A lone glutamate sits amid a patch of glycines and oily side chains on our target, a PaaI family thioesterase from a Rhodospirillaceae bacterium. Beside it runs the exposed edge of a β-sheet. Every structure and binding verdict here comes from computation, not from experiment.

The target: MKLKLSDGINAARKSGELQPFIQAVPYFRWLNLRAERLGDELITTMPYQDMLIGNPVLPALHGGVTGALLESAAMISLIGAMEEPILPRIINITVEYLRPGRAEDSFATGIVTKQGRRVANVRAMAWQGDRAKLIATASAHFMMT

The starting minibinder, 73 residues long: SKEELYKKAFRKAAEIAEKNGRLTKENGHWKFVVDFDDAAFEFEDDDEDLIEEAKIEAQLVLFHELLLPGYQF

Computed backbone of the complex, before any changes:
């Protein structure tokens, strides 16, 4: 059953868990996203599904899916890094596509590079089997108010 | 209604992305840029959770719509 965004933010505030927030967004559920804390990082996993393929010849992930993963991971990591979680609102995003995504599970994380009172900057990266070979990166700005 | 708000949010996000979205190739890599800081991306509804949900959904679905099948990234 679907959760509300405020329920997801309250869960992040109360327990630090991001999965309830993920379950509140239909597109996150469509991608079957999962958030896990691995050491000091919050990793977002996008399990492979055939529907994520945009180029069936290679095959390769749809570029829009990879972009959405990066924005999602940036937002999830930002919420997870806040002492007092609130819902950030995206201002803009720049995605750079480095390598075609293969028909495999994908992983992403966001690093908050600046957190001001009104605006936060997040750098996100996505990879599959080898984290040294990123498939894409993103730079995103979020409104905090 | 929920469905009407989602459709409206998607239409506005698509308009913003067509106006402000850019797909370019720089240093051998494709880059996609979009700026959602647009006053038209505001809605009137009593349910603030639903408004924010619809905006997030519209922004994410747009990646699918703007980067059509056939692009290799």
């Amino acid at each position: 059953m679907k959760l509300k965004l405020s329920d997801g933010i309250n869960a992040a505030r109360k327990s630090g868990e991001l999965q309830p927030f993920i379950q509140a967004v239909p597109y996150f559920r469509w991608l079957n996203l999962r958030a896990e804390r691995l050491g000091d990082e919050l990793i977002t996993t996008m399990p492979y599904q055939d529907m994520l393929i945009g180029n069936p010849v290679l095959p390769a992930l749809h570029g829009g899916v990879t972009g959405a993963l990066l924005e999602s991971a940036a937002m999830i990591s930002l919420i997870g890094a806040m002492e007092e979680p609130i819902l950030p609102r995206i201002i803009n995003i720049t995605v750079e596509y480095l390598r075609p995504g293969r028909a495999e599970d994908s992983f992403a994380t966001g690093i908050v590079t600046k957190q001001g009172r009104r605006v936060a900057n997040v750098r996100a990266m996505a990879w599959q089997g080898d984290r040294a070979k990123l498939i894409a990166t993103a730079s995103a700005h979020f409104m905090m108010t | 209604s929920k469905e009407e708000l989602y459709k409206k949010a998607f239409r506005k996000a698509a308009e913003i992305a067509e106006k402000n979205g850019r797909l370019t190739k720089e240093n051998g890599h494709w880059k996609f840029v979009v700026d959602f800081d647009d006053a038209a991306f505001e809605f009137e509804d009593d349910d603030e959770d639903l408004i924010e949900e619809a905006k997030i959904e519209a922004q994410l679905v747009l990646f699918h719509e703007l980067l059509l099948p056939g692009y290799q990234f």

The binder's second strand pairs with that sheet edge, along target I91 to Y97. Its second helix lies across the neighboring surface, which includes the glutamate, target E71. From here on, residues belong to the binder unless marked as the target's.

Would swapping the starting design for the V33S mutant improve our hit? Prediction: yes, an improvement. Position 33 lies in the pairing strand, and serine rests against target T94 just as valine does. Farther away, D38 replaces E52 as the salt-bridge partner of target R89, and F73 reaches target P100. A small polar side chain may suit the threonine neighbor, though the gain could be indirect. V33S is carried forward.

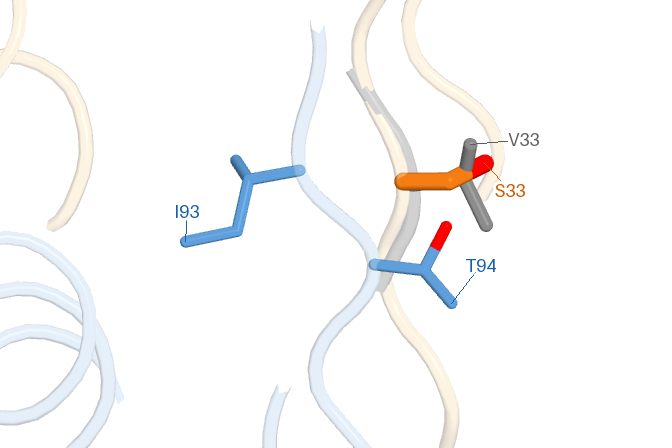
V33S beside target I93 and T94, with the old side chain in gray, the new one in orange and target residues in blue. Throughout, dashed lines are the polar contacts of just the one model drawn; the text counts only contacts that most of the models share.

What consequence does L66R have for binding? Prediction: binding becomes stronger. Neither leucine nor arginine at this position in the second helix holds a steady contact with the target, but the adjacent L67 gains contacts with target G63 and Y97. Perhaps a charged side chain here helps the following loop settle. L66R stays.

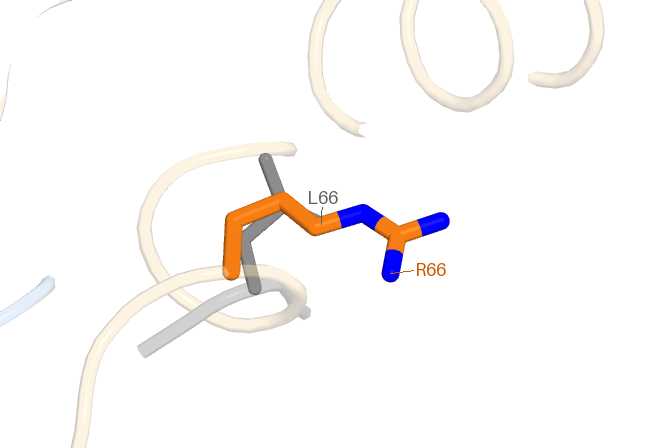
L66R, with no target residue near enough to be drawn.

Verdict on W30D/D35N/H64F? Prediction: strongly detrimental. In the strand, D30 keeps the backbone hydrogen bond to target Y97, and N35 still meets target N92. In the helix, F64 trades histidine's hydrogen bond to target Y27 for nonpolar contact with target Y27, H62 and V65. That lost bond may matter, but the three substitutions cannot be separated here.

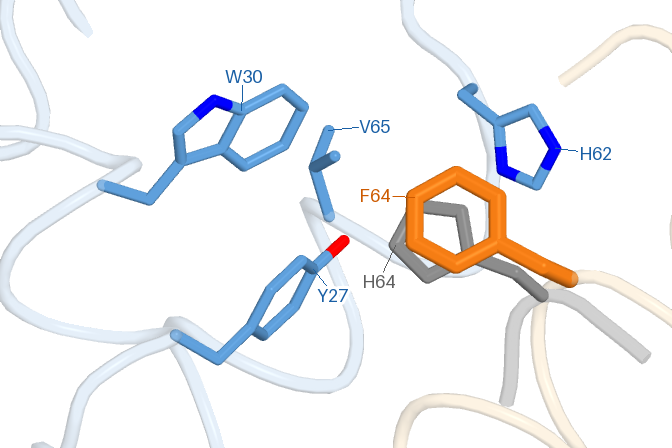
H64F among target Y27, W30, H62 and V65.

Does E57A/V61M/F63S make the binder stickier? Prediction: no, far less sticky. The F63 ring covers target G64, G67, A68, E71, I93 and V95, while serine holds none of them steadily. Alanine loses E57's hydrogen bond to the backbone of target Y27, a residue that M61 still touches. Glycines and alanine leave room for a broad ring, so vacating that space is a likely cost.

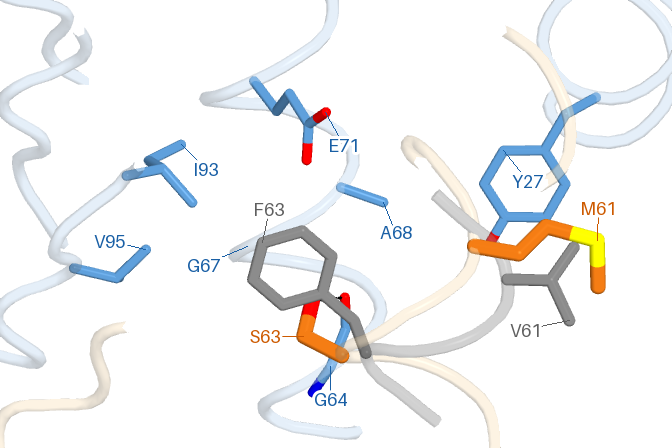
F63S and V61M with target Y27, G64, G67, A68, E71, I93 and V95.

Would D35N alone improve on the best design so far? Prediction: no, a setback. Asparagine removes a charge from the strand while keeping the contact with target N92. Elsewhere, H64 loses its hydrogen bond to target Y27 and D49 leaves target K4. The local contacts do not explain the decline.

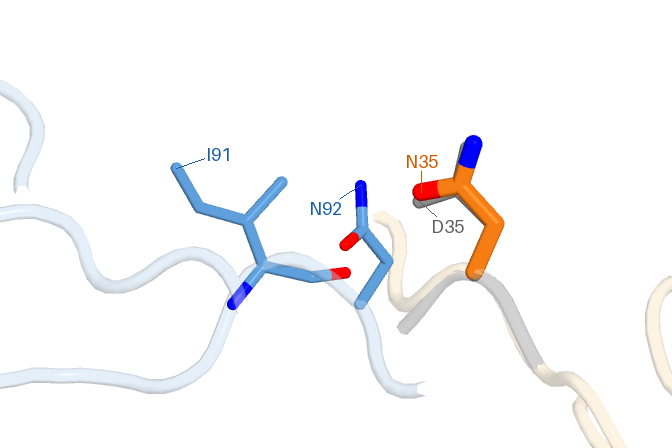
D35N next to target I91 and N92.

What does D38Q/I56W/V61M do to binding? Prediction: binding becomes much weaker. In the loop after the strand, Q38 exchanges the salt bridge with target R89 for a hydrogen bond to the backbone of target I90. W56 adds target F21 and V25 to isoleucine's contacts with target L5 and M75, and M61 stays against target Y27. The missing charge could be responsible, as could tryptophan's bulk nudging the helix.

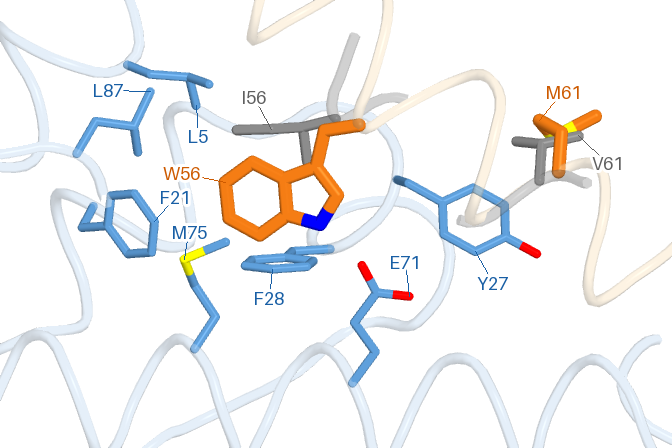
I56W and V61M with target L5, F21, Y27, M75 and their neighbors.

Verdict on D35N/E65F/G70N? Prediction: beneficial. N35 now only grazes target I91 and N92. Helix position 65 has no steady contact before or after, and loop position 70 gives up glycine's faint contacts around target H62. Since D35N alone is a setback, the benefit presumably involves E65F, G70N or both, though the contacts do not show how. All three are carried forward.

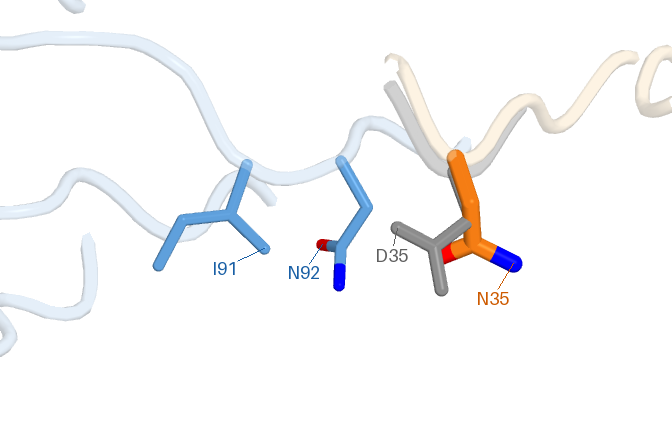
The D35N substitution of this mutant, beside target I91 and N92.

Does S33Q make the binder stickier? Prediction: no, about equally sticky. Glutamine leans on target T94 as serine does, suggesting that this strand position accepts polar side chains of different lengths. Serine stays.

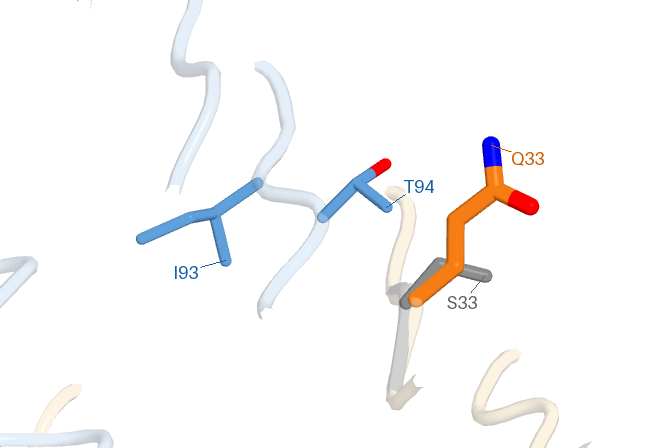
S33Q alongside target I93 and T94.

Would switching to I56M/E57N/Y71R improve our hit? Prediction: no, a large setback. M56 leaves target L5 for target F21 and V25. N57 keeps the hydrogen bond to the backbone of target Y27 but no longer nestles against that residue, and R71 in the tail moves to target G54 and H62. A poorer helix fit is plausible, though no single substitution can be blamed.

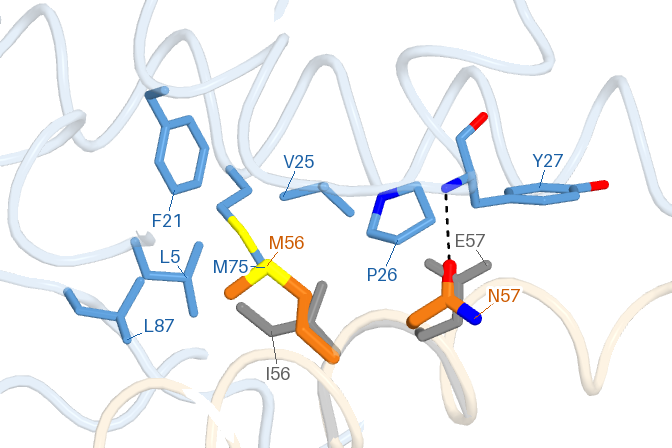
I56M and E57N with target L5, F21, V25, P26, Y27, M75 and L87.

What consequence does H29Y/F36Y/E52F have? Prediction: binding becomes much weaker. Y29 loses histidine's hydrogen bond to the backbone of target Y97. Y36 stays paired with target I91 but loses target N92 and I93, and although F52 still touches target L87, nearby D49 lets go of target S6. The cost may be spread over both ends of the strand and the start of the helix.

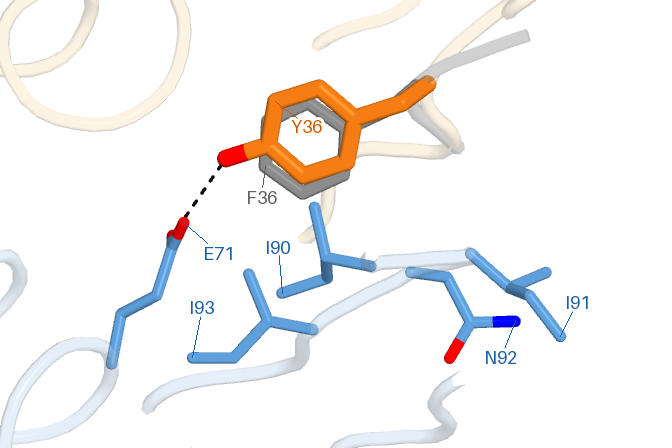
F36Y near target E71, I90, I91, N92 and I93.

Verdict on E53K? Prediction: strongly detrimental. This helix glutamate forms a salt bridge with target K2 and touches target L5 and P26. Lysine loses the bridge, instead bonding to the backbone of target L3 and lying against target K4 and L5. A positive charge probably sits poorly beside the target's N-terminal lysines.

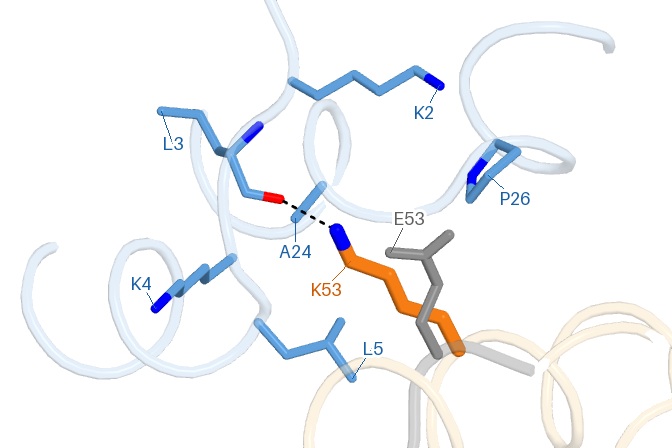
E53K with target K2, L3, K4, L5, A24 and P26.

Does E52M/F63S/Y71H make the binder stickier? Prediction: no, far less sticky. M52 touches target L87 and R89, and H71 meets target G54 and H62. S63 now hydrogen-bonds to target E71, but the ring's broad coverage is gone again. One polar bond seems a poor replacement for that buried surface, although the other substitutions may contribute.

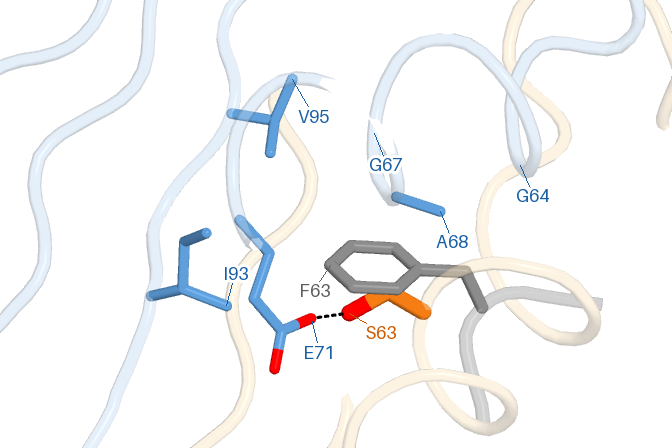
F63S facing target G64, G67, A68, E71, I93 and V95.

Would D49W improve on the best design so far? Prediction: no, a large setback. Near the start of the second helix, aspartate hydrogen-bonds to both the backbone and side chain of target S6. Tryptophan cannot accept hydrogen bonds as a carboxylate does, and it is far larger. The mutant cannot be placed reliably on the target, so this explanation is inferred from the old contacts alone.

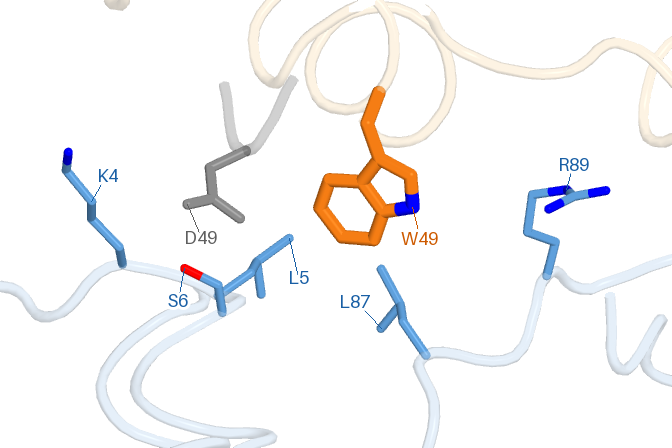
D49W laid onto the earlier design's pose, with target K4, L5, S6, L87 and R89.

How does D38Y/E57D/F63R affect binding? Prediction: binding becomes much weaker. Y38 touches target R89 without a salt bridge, which passes to E52, and the shorter D57 keeps target Y27 but loses target P26. R63 pairs with target E71 at the expense of the ring's other contacts. Despite its glutamate, this patch appears to prefer a nonpolar partner, though F63R is not tested alone.

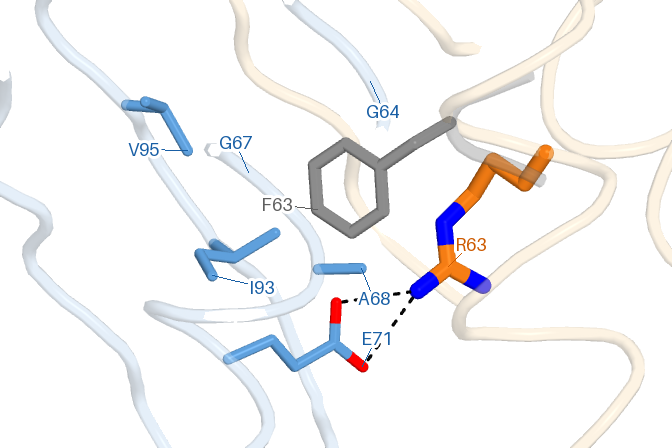
F63R with target E71 and the surrounding G64, G67, A68, I93 and V95.

Verdict on W30Y? Prediction: neutral. Tyrosine no longer rests against target Y97, but the backbone hydrogen bond to it survives. That suggests strand pairing matters more here than which aromatic ring is present. W30 stays.

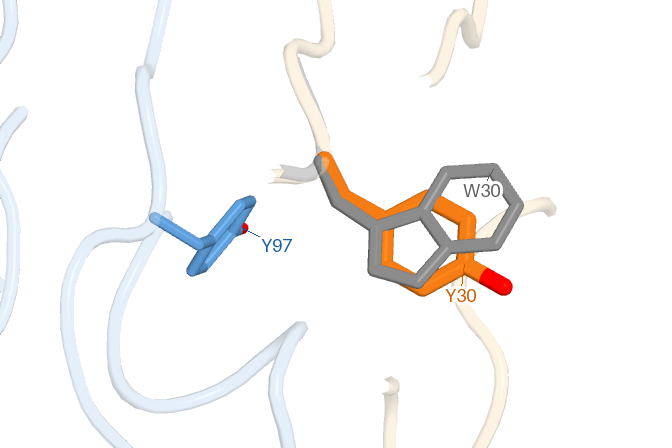
W30Y beside target Y97.

Does D38K/D49E/Y71R make the binder stickier? Prediction: no, far less sticky. K38 loses the salt bridge with target R89 and only brushes target M143. E49 touches target K4 instead of bonding to target S6, and R71 skims target H62. Reversed charge at 38 and extra length at 49 are both plausible costs.

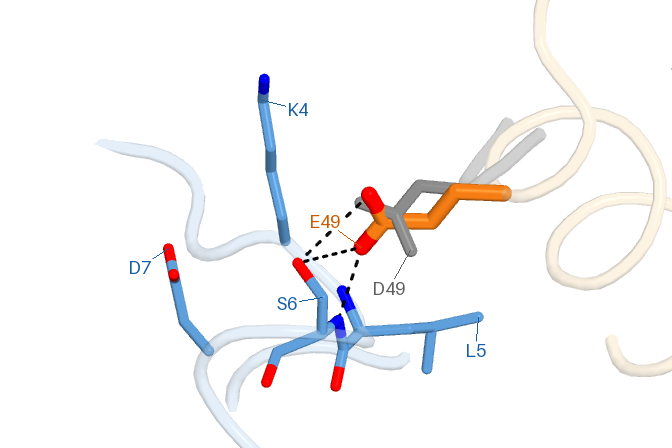
D49E near target K4, L5, S6 and D7.

Would switching to E52D improve our hit? Prediction: no, a large setback. Both acids touch target L87, so the direct contact does not explain it. Elsewhere, D38 loses its bridge to target R89, and F36 loses target N92 and I93. Aspartate is shorter and less suited to helices, which might unsettle this corner of the binder.

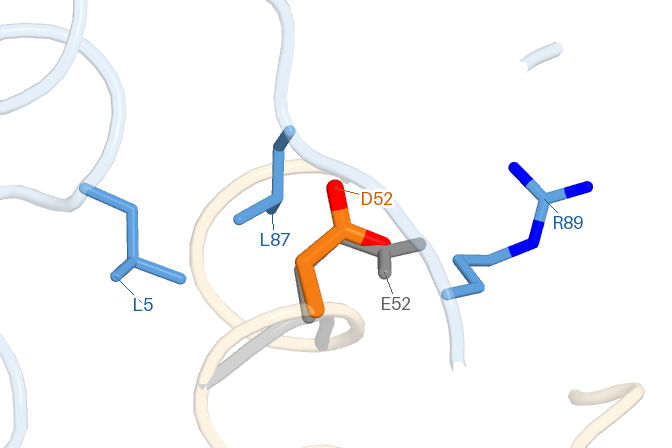
E52D with target L5, L87 and R89.

What consequence does W30P/L60F/Q72K have? Prediction: binding becomes much weaker. P30 keeps its contacts with target Y97, but neighboring H29 loses its hydrogen bond there. F60 adds target S72 to leucine's contacts with target Y27, F28, A68 and E71, while I56 leaves target M75. In the tail, K72 loses target N55. Proline may distort the strand, or phenylalanine may crowd the helix interface.

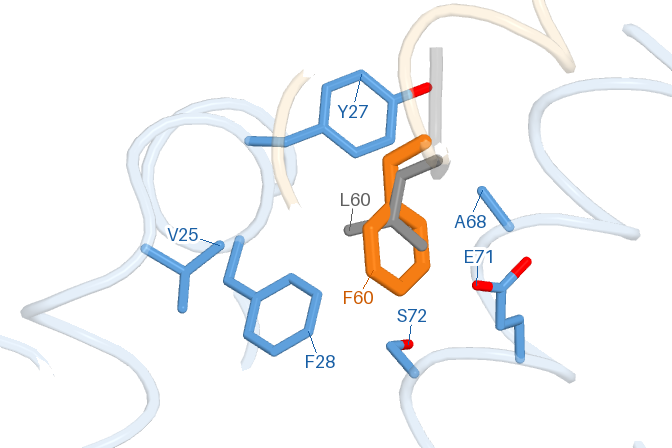
L60F among target V25, Y27, F28, A68, E71 and S72.

The best design overall carries V33S/D35N/E65F/L66R/G70N. It is predicted to bind far better than the start, with a confidently modelled interface.

Its sequence: SKEELYKKAFRKAAEIAEKNGRLTKENGHWKFSVNFDDAAFEFEDDDEDLIEEAKIEAQLVLFHFRLLPNYQF

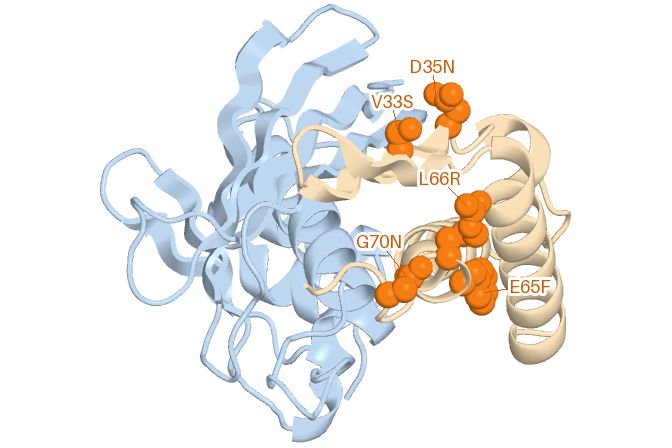
The final complex, with the target in pale blue, the binder in pale orange and side chains that differ from the start as orange spheres.

So what does this target want? The predictions favor a strand whose backbone, at positions 30, 32, 34 and 36, pairs with target Y97, V95, I93 and I91. Serine or glutamine suits position 33, and tryptophan or tyrosine suits 30. Along the helix, they favor nonpolar I56, L60 and F63, with the ring covering the patch around target G67, and hydrogen bonds from E57 and H64 to target Y27. Those helix preferences rest on mutants with several substitutions.

At the rim, the predictions favor well-placed acids: D49 for target S6, E53 for target K2, the full length of E52 beside target L87 and, less certainly, D38 for target R89. They argue against reversing those charges, adding bulk at 49 or putting a polar residue at 63. They also favor exploring the end of the helix and the loop beyond it, where a substitution such as L66R can help without a steady contact of its own.